# Binding a ribosomal subunit interface protein with a minibinder

An exposed β-sheet is a demanding surface to bind. At this site on the ribosomal subunit interface protein of Candidatus Andersenbacteria, acidic and basic side chains lie among nonpolar ones, and a binder must compensate each polar group that it takes away from water.

Target sequence: MKYSLRTEHIKLTSQDKEKLEDCLNRLEKHVEPPFVTDVSIIQDTHHLKGNIIRCIIMIEHGKKVYRAERSEDTVQNAIDAVCAALKSELASDHDKRKQHS

Starting binder, 64 residues: DYVEMEEDDPDYRLLRLLRRMFRAANDYLERNPEASGEERRLVRRLARIAWDAIDRIFERKAAA

A model of the two together, with the target as the first chain:
Amino acid sequence: MKYSLRTEHIKLTSQDKEKLEDCLNRLEKHVEPPFVTDVSIIQDTHHLKGNIIRCIIMIEHGKKVYRAERSEDTVQNAIDAVCAALKSELASDHDKRKQHS
Amino acid sequence: DYVEMEEDDPDYRLLRLLRRMFRAANDYLERNPEASGEERRLVRRLARIAWDAIDRIFERKAAA
Repeated sequence: MKYSLRTEHIKLTSQDKEKLEDCLNRLEKHVEPPFVTDVSIIQDTHHLKGNIIRCIIMIEHGKKVYRAERSEDTVQNAIDAVCAALKSELASDHDKRKQHS
Repeated sequence: DYVEMEEDDPDYRLLRLLRRMFRAANDYLERNPEASGEERRLVRRLARIAWDAIDRIFERKAAA
């Protein structure tokens, strides 16, 4: 899956990028091409105790934009959380479009 | 923390513009790793401005 990635205050490891790409590939099963994906991963520097990683993923498909955001303590966990949220919503919306449009 | 927007939303065209700006800035940084630090900082600022505007759009819709 092709995507645009923005990071702020954090540098992703190769393992982080692999996790992200695996997540996006799983989401791809719920959307028919073409689609456009934008990803933002930000380390929140305002928290006094440890890392809060904010992950946002937006997918444009069928002239509709789906956006989910999660904040977690690691990049891996944030990616997983957003992916789970988007998977549920994309799958549900896909079924609705087939049944109602 | 989930929001969706359809083509008939009055903000849809603005959102498309902002996402294009965001993507163009990120693409520039990827394709020009040798750009000066100042040039890279300026382009990253453009990406941040676009992204912040996108966030504000979605915040408004979540509140409505």

The binder pairs a short N-terminal strand with the edge of the target's sheet and lays two helices across its face. Each step makes one or more swaps in the working design, meaning the best binder so far. All structures and binding effects here are computed rather than measured, and they may be mistaken.

1. The predicted affinity conferred by W51→Q exceeds that of the working design. In the binder's second helix, tryptophan rests against target S40, I56 and M58, whereas glutamine forms a hydrogen bond with S40. A polar partner probably suits that hydroxyl better than a bulky ring does. Q51 is carried forward.

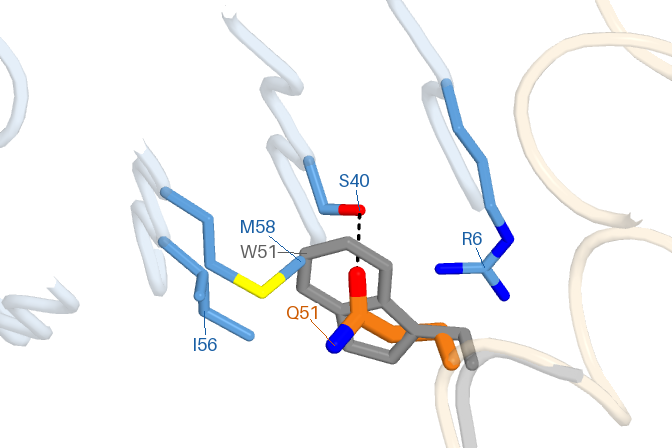
W51→Q beside target R6, S40, I56 and M58, with the old side chain in gray, the new one in orange and target residues in blue. Each close-up shows one of several predicted models, with close polar atoms joined by dashes; the text follows the consensus of the predictions, so the two can differ.

2. Next is Q51→P, and the predicted verdict is a large loss. Glutamine's hydrogen bond to target S40 is beyond proline, and the binder can no longer be placed reliably. Proline also lacks a backbone NH, so it may distort the second helix. Q51 stays.

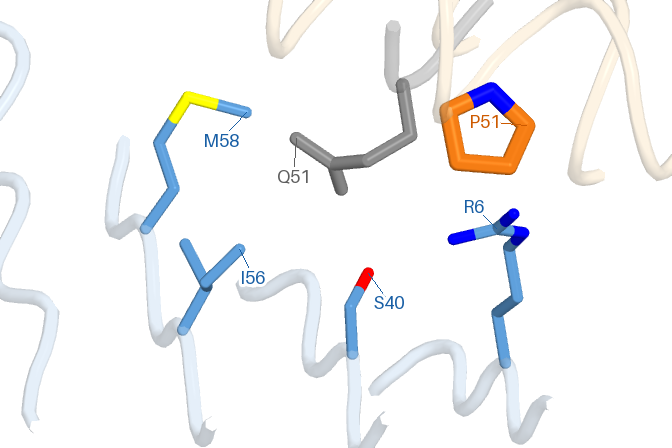
Q51→P with target R6, S40, I56 and M58.

3. For the E4→I variant, the computed result is a large gain in binding over the working design. Glutamate in the binder's strand forms a salt bridge with target K64 but also sits near the acidic target D93. Isoleucine lies against target K64 and Y66. Nonpolar contact and relief from repulsion plausibly outweigh the lost bridge, even though the backbone hydrogen bond from binder D1 to target E69 and the bridge from binder E6 to target K64 also disappear. I4 is carried forward.

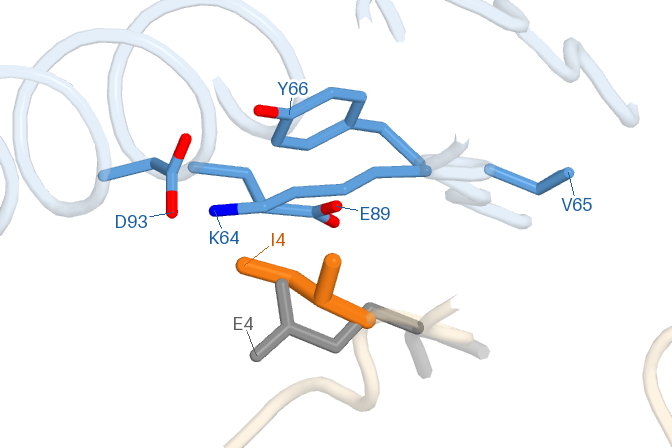
E4→I with target K64, V65, Y66, E89 and D93.

4. Relative to the working design, M5→F with E6→D greatly weakens the predicted association. Binder M5 makes a backbone hydrogen bond with target V65, and binder E6 leans on target K64. Afterward, phenylalanine only grazes target K63 to V65, and aspartate hardly reaches K63. The strand pairing seems to loosen, although neither swap can be blamed individually. Both are dropped.

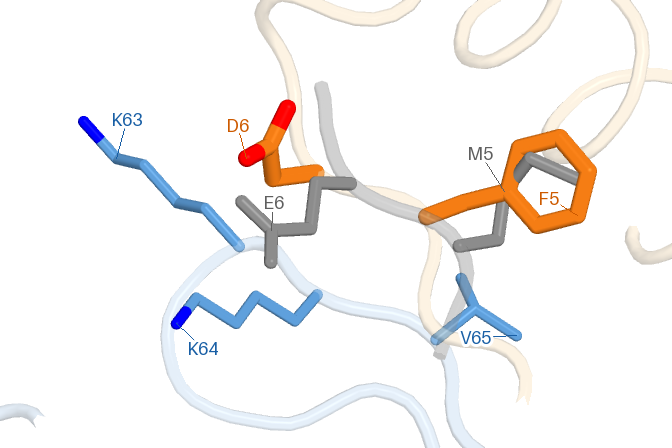
M5→F and E6→D with target K63, K64 and V65.

5. Modeled here are R19→I and R23→H, which together appear to impair binding severely. Both arginines project from the first helix. R19 forms salt bridges with target D38 and E60 and a hydrogen bond to the backbone of target V36, while R23 also pairs with D38. The variant has no dependable bound arrangement, perhaps because neither isoleucine nor a mostly uncharged histidine complements this acidic patch. The arginines stay.

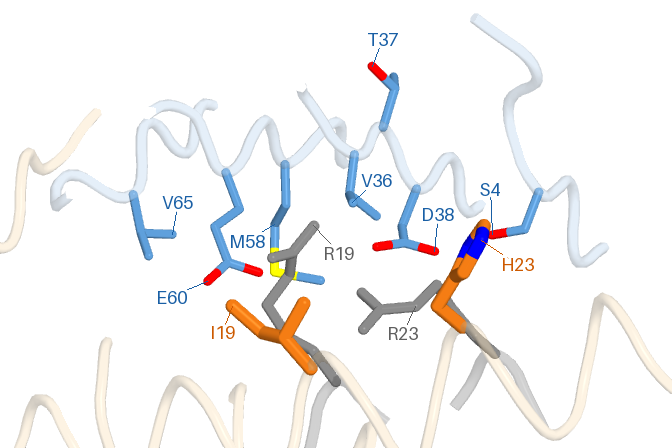
R19→I and R23→H with target S4, V36, T37, D38, M58, E60 and V65.

6. The predicted binding verdict on R19→A is much worse. Alanine only brushes target M58, giving up the bridges to target D38 and E60 and the bond to the V36 backbone. Farther along the helix, binder N26 loses its hydrogen bond to target S4. This single swap suggests that R19 matters in its own right, and it is retained.

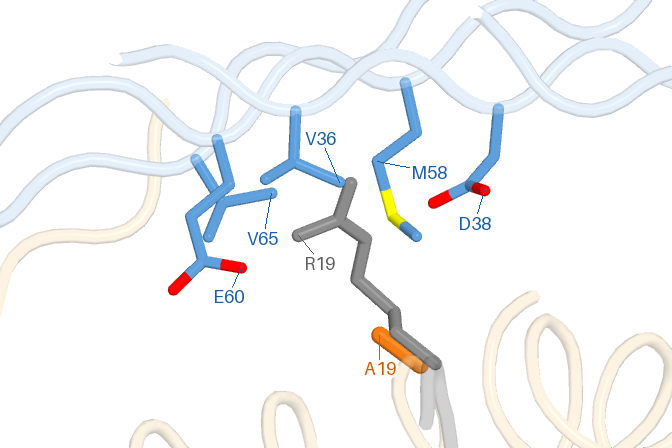
R19→A with target V36, D38, M58, E60 and V65.

7. The affinity expected from L15→E trails that of the working design by a wide margin. Leucine in the first helix covers target V65, and with glutamate there, no convincing complex emerges. The likely cost is burying a charge against a nonpolar side chain that cannot replace its water. L15 stays.

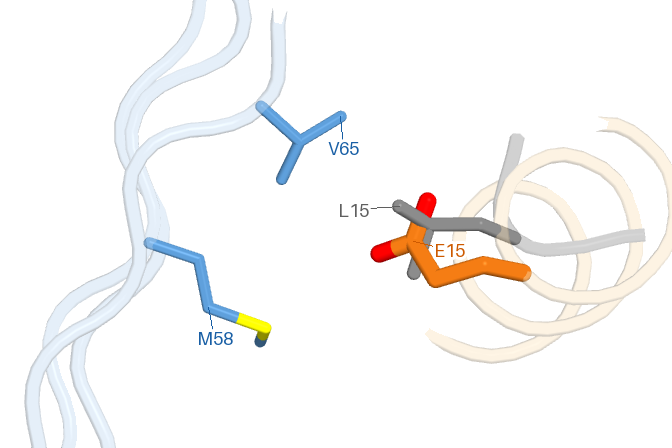
L15→E with target M58 and V65.

8. R48→Y comes next, with a computed verdict of heavy loss. Arginine in the second helix lies along target R6 and forms a salt bridge with target E8. The tyrosine variant's position on the target is uncertain. A neutral ring cannot supply that charge pairing, which may explain the result. R48 stays.

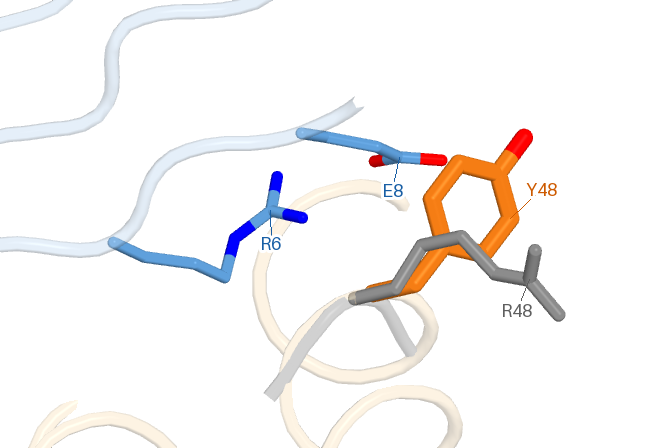
R48→Y with target R6 and E8.

9. With E7→Y and R19→W together, predicted binding shows a large loss relative to the working design. In the loop after the binder's strand, Y7 keeps the backbone hydrogen bond to target K63 but forfeits the salt bridge. Binder W19 hydrogen-bonds to target D38 and spreads over target M58, I59, E60 and V65, without arginine's salt bridges. Broader contact apparently fails to replace charge pairing, though the effects of the two swaps cannot be separated. Neither is kept.

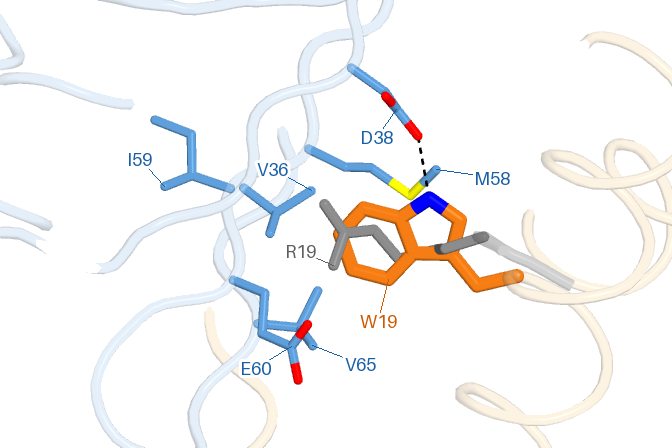
R19→W with target V36, D38, M58, I59, E60 and V65.

10. Compared with the working design, D1→S with E6→G strengthens the modeled association. Binder position 1 has no lasting contact before or after. At binder position 6, glutamate rests on target K64, while glycine only skims K63 and K64. These contacts do not explain the gain, and neither swap is tested alone. S1 and G6 are both carried forward.

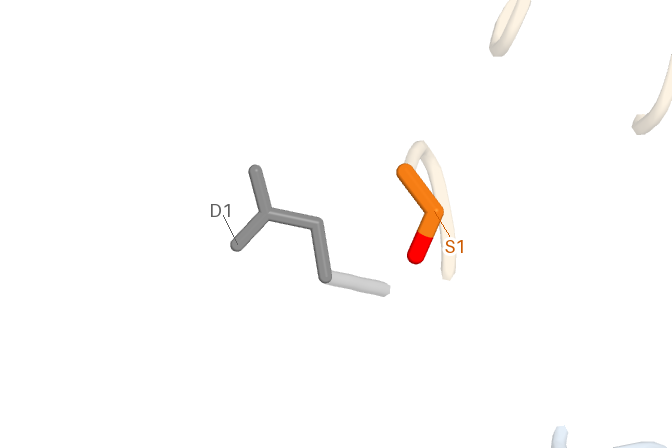
D1→S, with the old binder laid onto the new pose and no target residue near enough to draw.

11. When Y2→F is modeled, it appears to impair binding sharply. In the working design, this tyrosine in the N-terminal loop has no stable partner. Phenylalanine settles against target Y66, A68, L86 and E89, and binder S1 gains backbone hydrogen bonds. Meanwhile binder R48 slips off target R6, and binder Q51 off target I56. The contacts give no clear reason for so large a loss. Y2 stays.

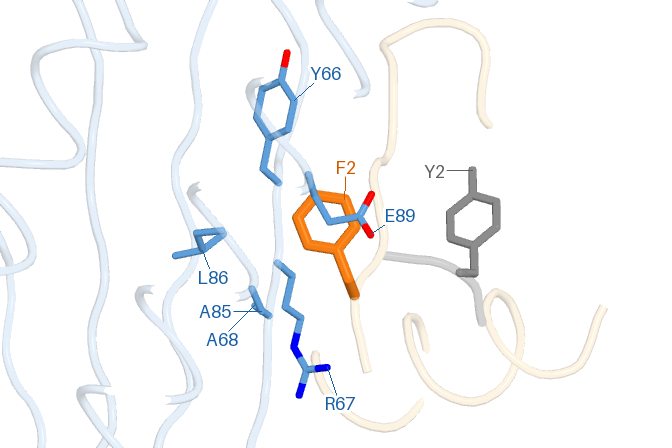
Y2→F with target Y66, R67, A68, A85, L86 and E89, the old binder laid onto the new pose.

12. For R16→K with F22→W, the computed binding verdict is much worse. Both sit in the first helix. Lysine preserves the salt bridge to target E60. Tryptophan keeps phenylalanine's contacts with target R6 and D38 and extends to target S4 and V39, but binder N26 loses its hydrogen bond to S4, and binder R48 its contact with R6. This pair alone cannot show which swap is responsible. Both are dropped.

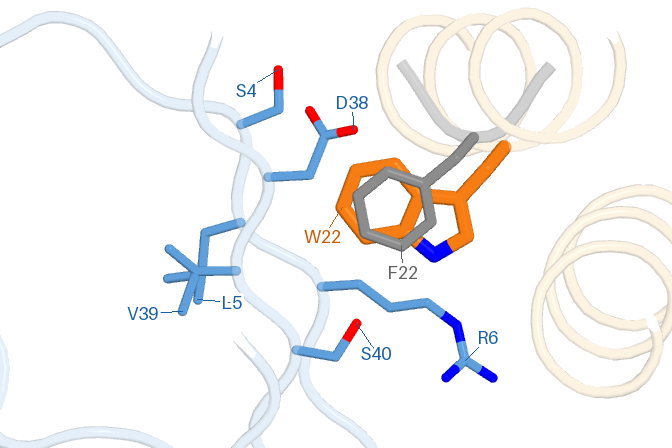
F22→W with target S4, L5, R6, D38, V39 and S40.

13. The predicted affinity with F22→W alone falls far below that of the working design. The larger ring again reaches target S4 and V39, and again binder N26 loses its bond to target S4 while binder R48 leaves target R6. Binder Q51 also parts from target I56. Tryptophan is therefore enough to cause the loss, probably by crowding its neighbors away from their partners. F22 stays.

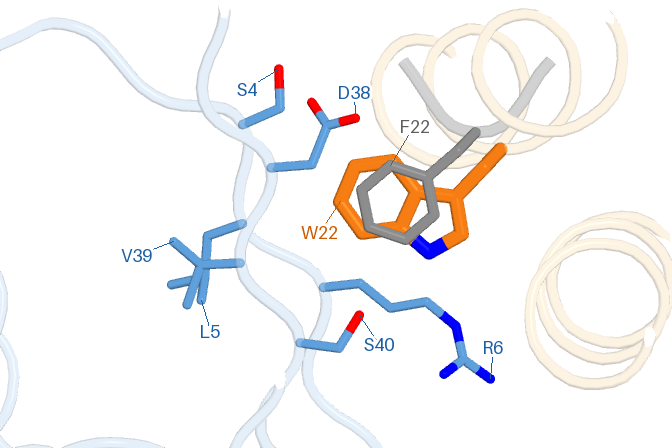
F22→W among target S4, L5, R6, D38, V39 and S40.

14. The next swap is V3→G, and the predicted verdict is roughly neutral. Valine in the N-terminal loop touches target E89 and makes a backbone hydrogen bond with target R67. Glycine keeps that bond, while binder I4 trades contact with target K64 for E89. The valine side chain seems dispensable, but without a gain the working design keeps it.

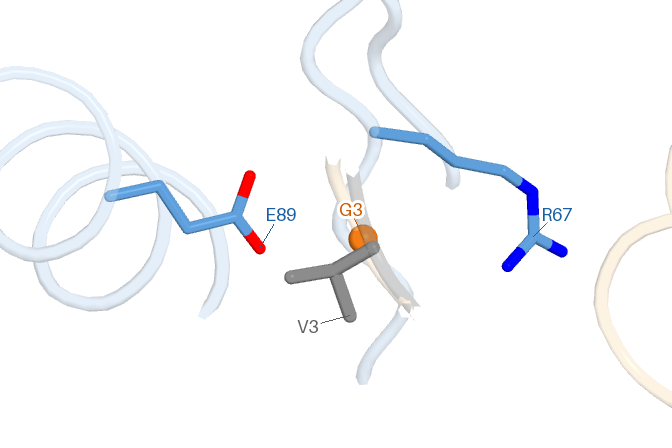
V3→G with target R67 and E89.

15. For the variant combining V3→G and F22→W, computed binding shows a loss relative to the working design. Glycine holds the backbone bond to target R67 and adds one to target E89. Tryptophan once more extends to target S4 and V39, with the same losses at binder N26 and R48. The drop is milder than with F22→W alone, but steps 13 and 14 point to tryptophan as its source. Neither swap is kept.

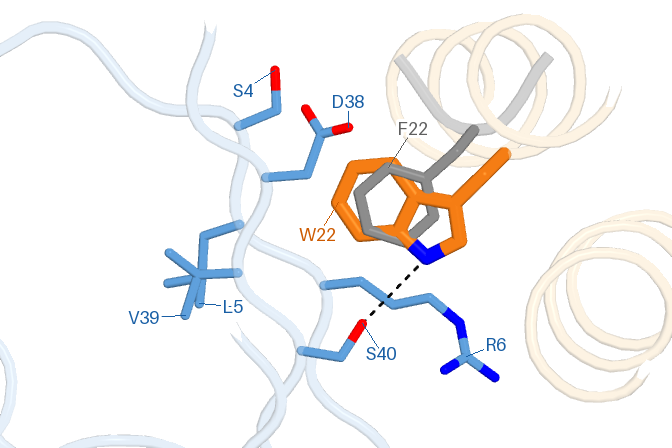
F22→W beside target S4, L5, R6, D38, V39 and S40.

16. Relative to the working design, V3→G with R16→K leaves the predicted association about the same. Glycine maintains the backbone bond to target R67, and lysine takes over arginine's salt bridge to target E60. Either positive side chain seems adequate here, which further implicates tryptophan in step 12. The working design is unchanged.

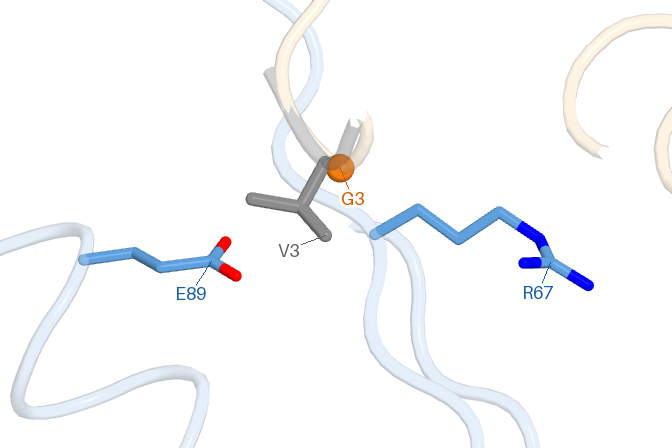
V3→G beside target R67 and E89.

17. The swap modeled here is D55→N, and it appears to leave binding essentially unaffected. Aspartate in the second helix forms salt bridges with target R54 and R67 but lies near the acidic target E69. Asparagine instead hydrogen-bonds to R67. Lost attraction and relieved repulsion may roughly cancel. D55 stays.

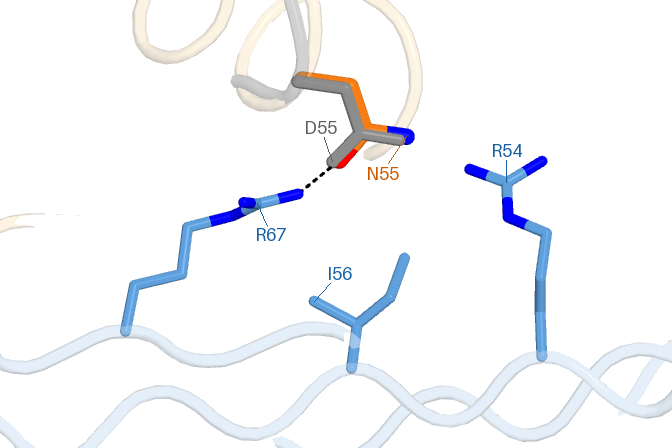
D55→N with target R54, I56 and R67.

18. The predicted binding verdict on N26→W is far worse. Asparagine in the first helix hydrogen-bonds to target S4 and touches target R6, whereas the tryptophan variant yields no trustworthy placement. The ring is probably too large for a spot where a compact amide meets a serine hydroxyl. N26 stays.

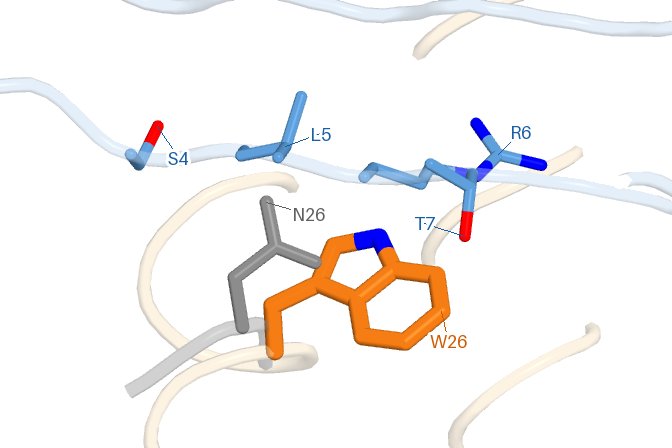
N26→W with target S4, L5, R6 and T7.

The best design overall is the one reached in step 10, carrying D1→S, E4→I, E6→G and W51→Q. It is predicted to bind far better than the starting binder, and its interface is modeled with confidence.

Final sequence: SYVIMGEDDPDYRLLRLLRRMFRAANDYLERNPEASGEERRLVRRLARIAQDAIDRIFERKAAA

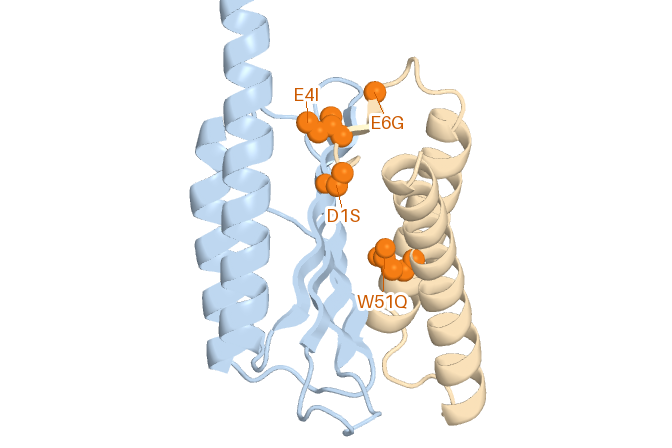
The whole final complex, with the target in pale blue, the binder in pale orange and the side chains that differ from the start as orange spheres.

Along the edge of the target's sheet, the predictions favor backbone pairing from binder positions 3, 5 and 7 to target R67, V65 and K63. They prefer nonpolar isoleucine to glutamate at binder position 4, against target K64 and Y66. Binder position 3 tolerates glycine, while position 2 does better as tyrosine than as phenylalanine, for reasons that remain unclear.

On the face of the sheet, they favor matching each patch in chemistry and size. The first helix offers nonpolar L15 to target V65, and positive residues at 16, 19 and 23 to target D38 and E60, with the clearest evidence for R19. Its F22 fits over target R6 and D38 while leaving N26 room to bond with target S4. The second helix offers R48 to target E8 and polar Q51 to target S40, and accepts aspartate or asparagine at 55.

In the binder, the predictions argue against proline at 51, a negative charge at 15, giving up the arginine at 19 or 48, and tryptophan at 22 or 26. At position 22 in particular, they favor the side chain that leaves its neighbors' contacts intact over the one that touches more of the target.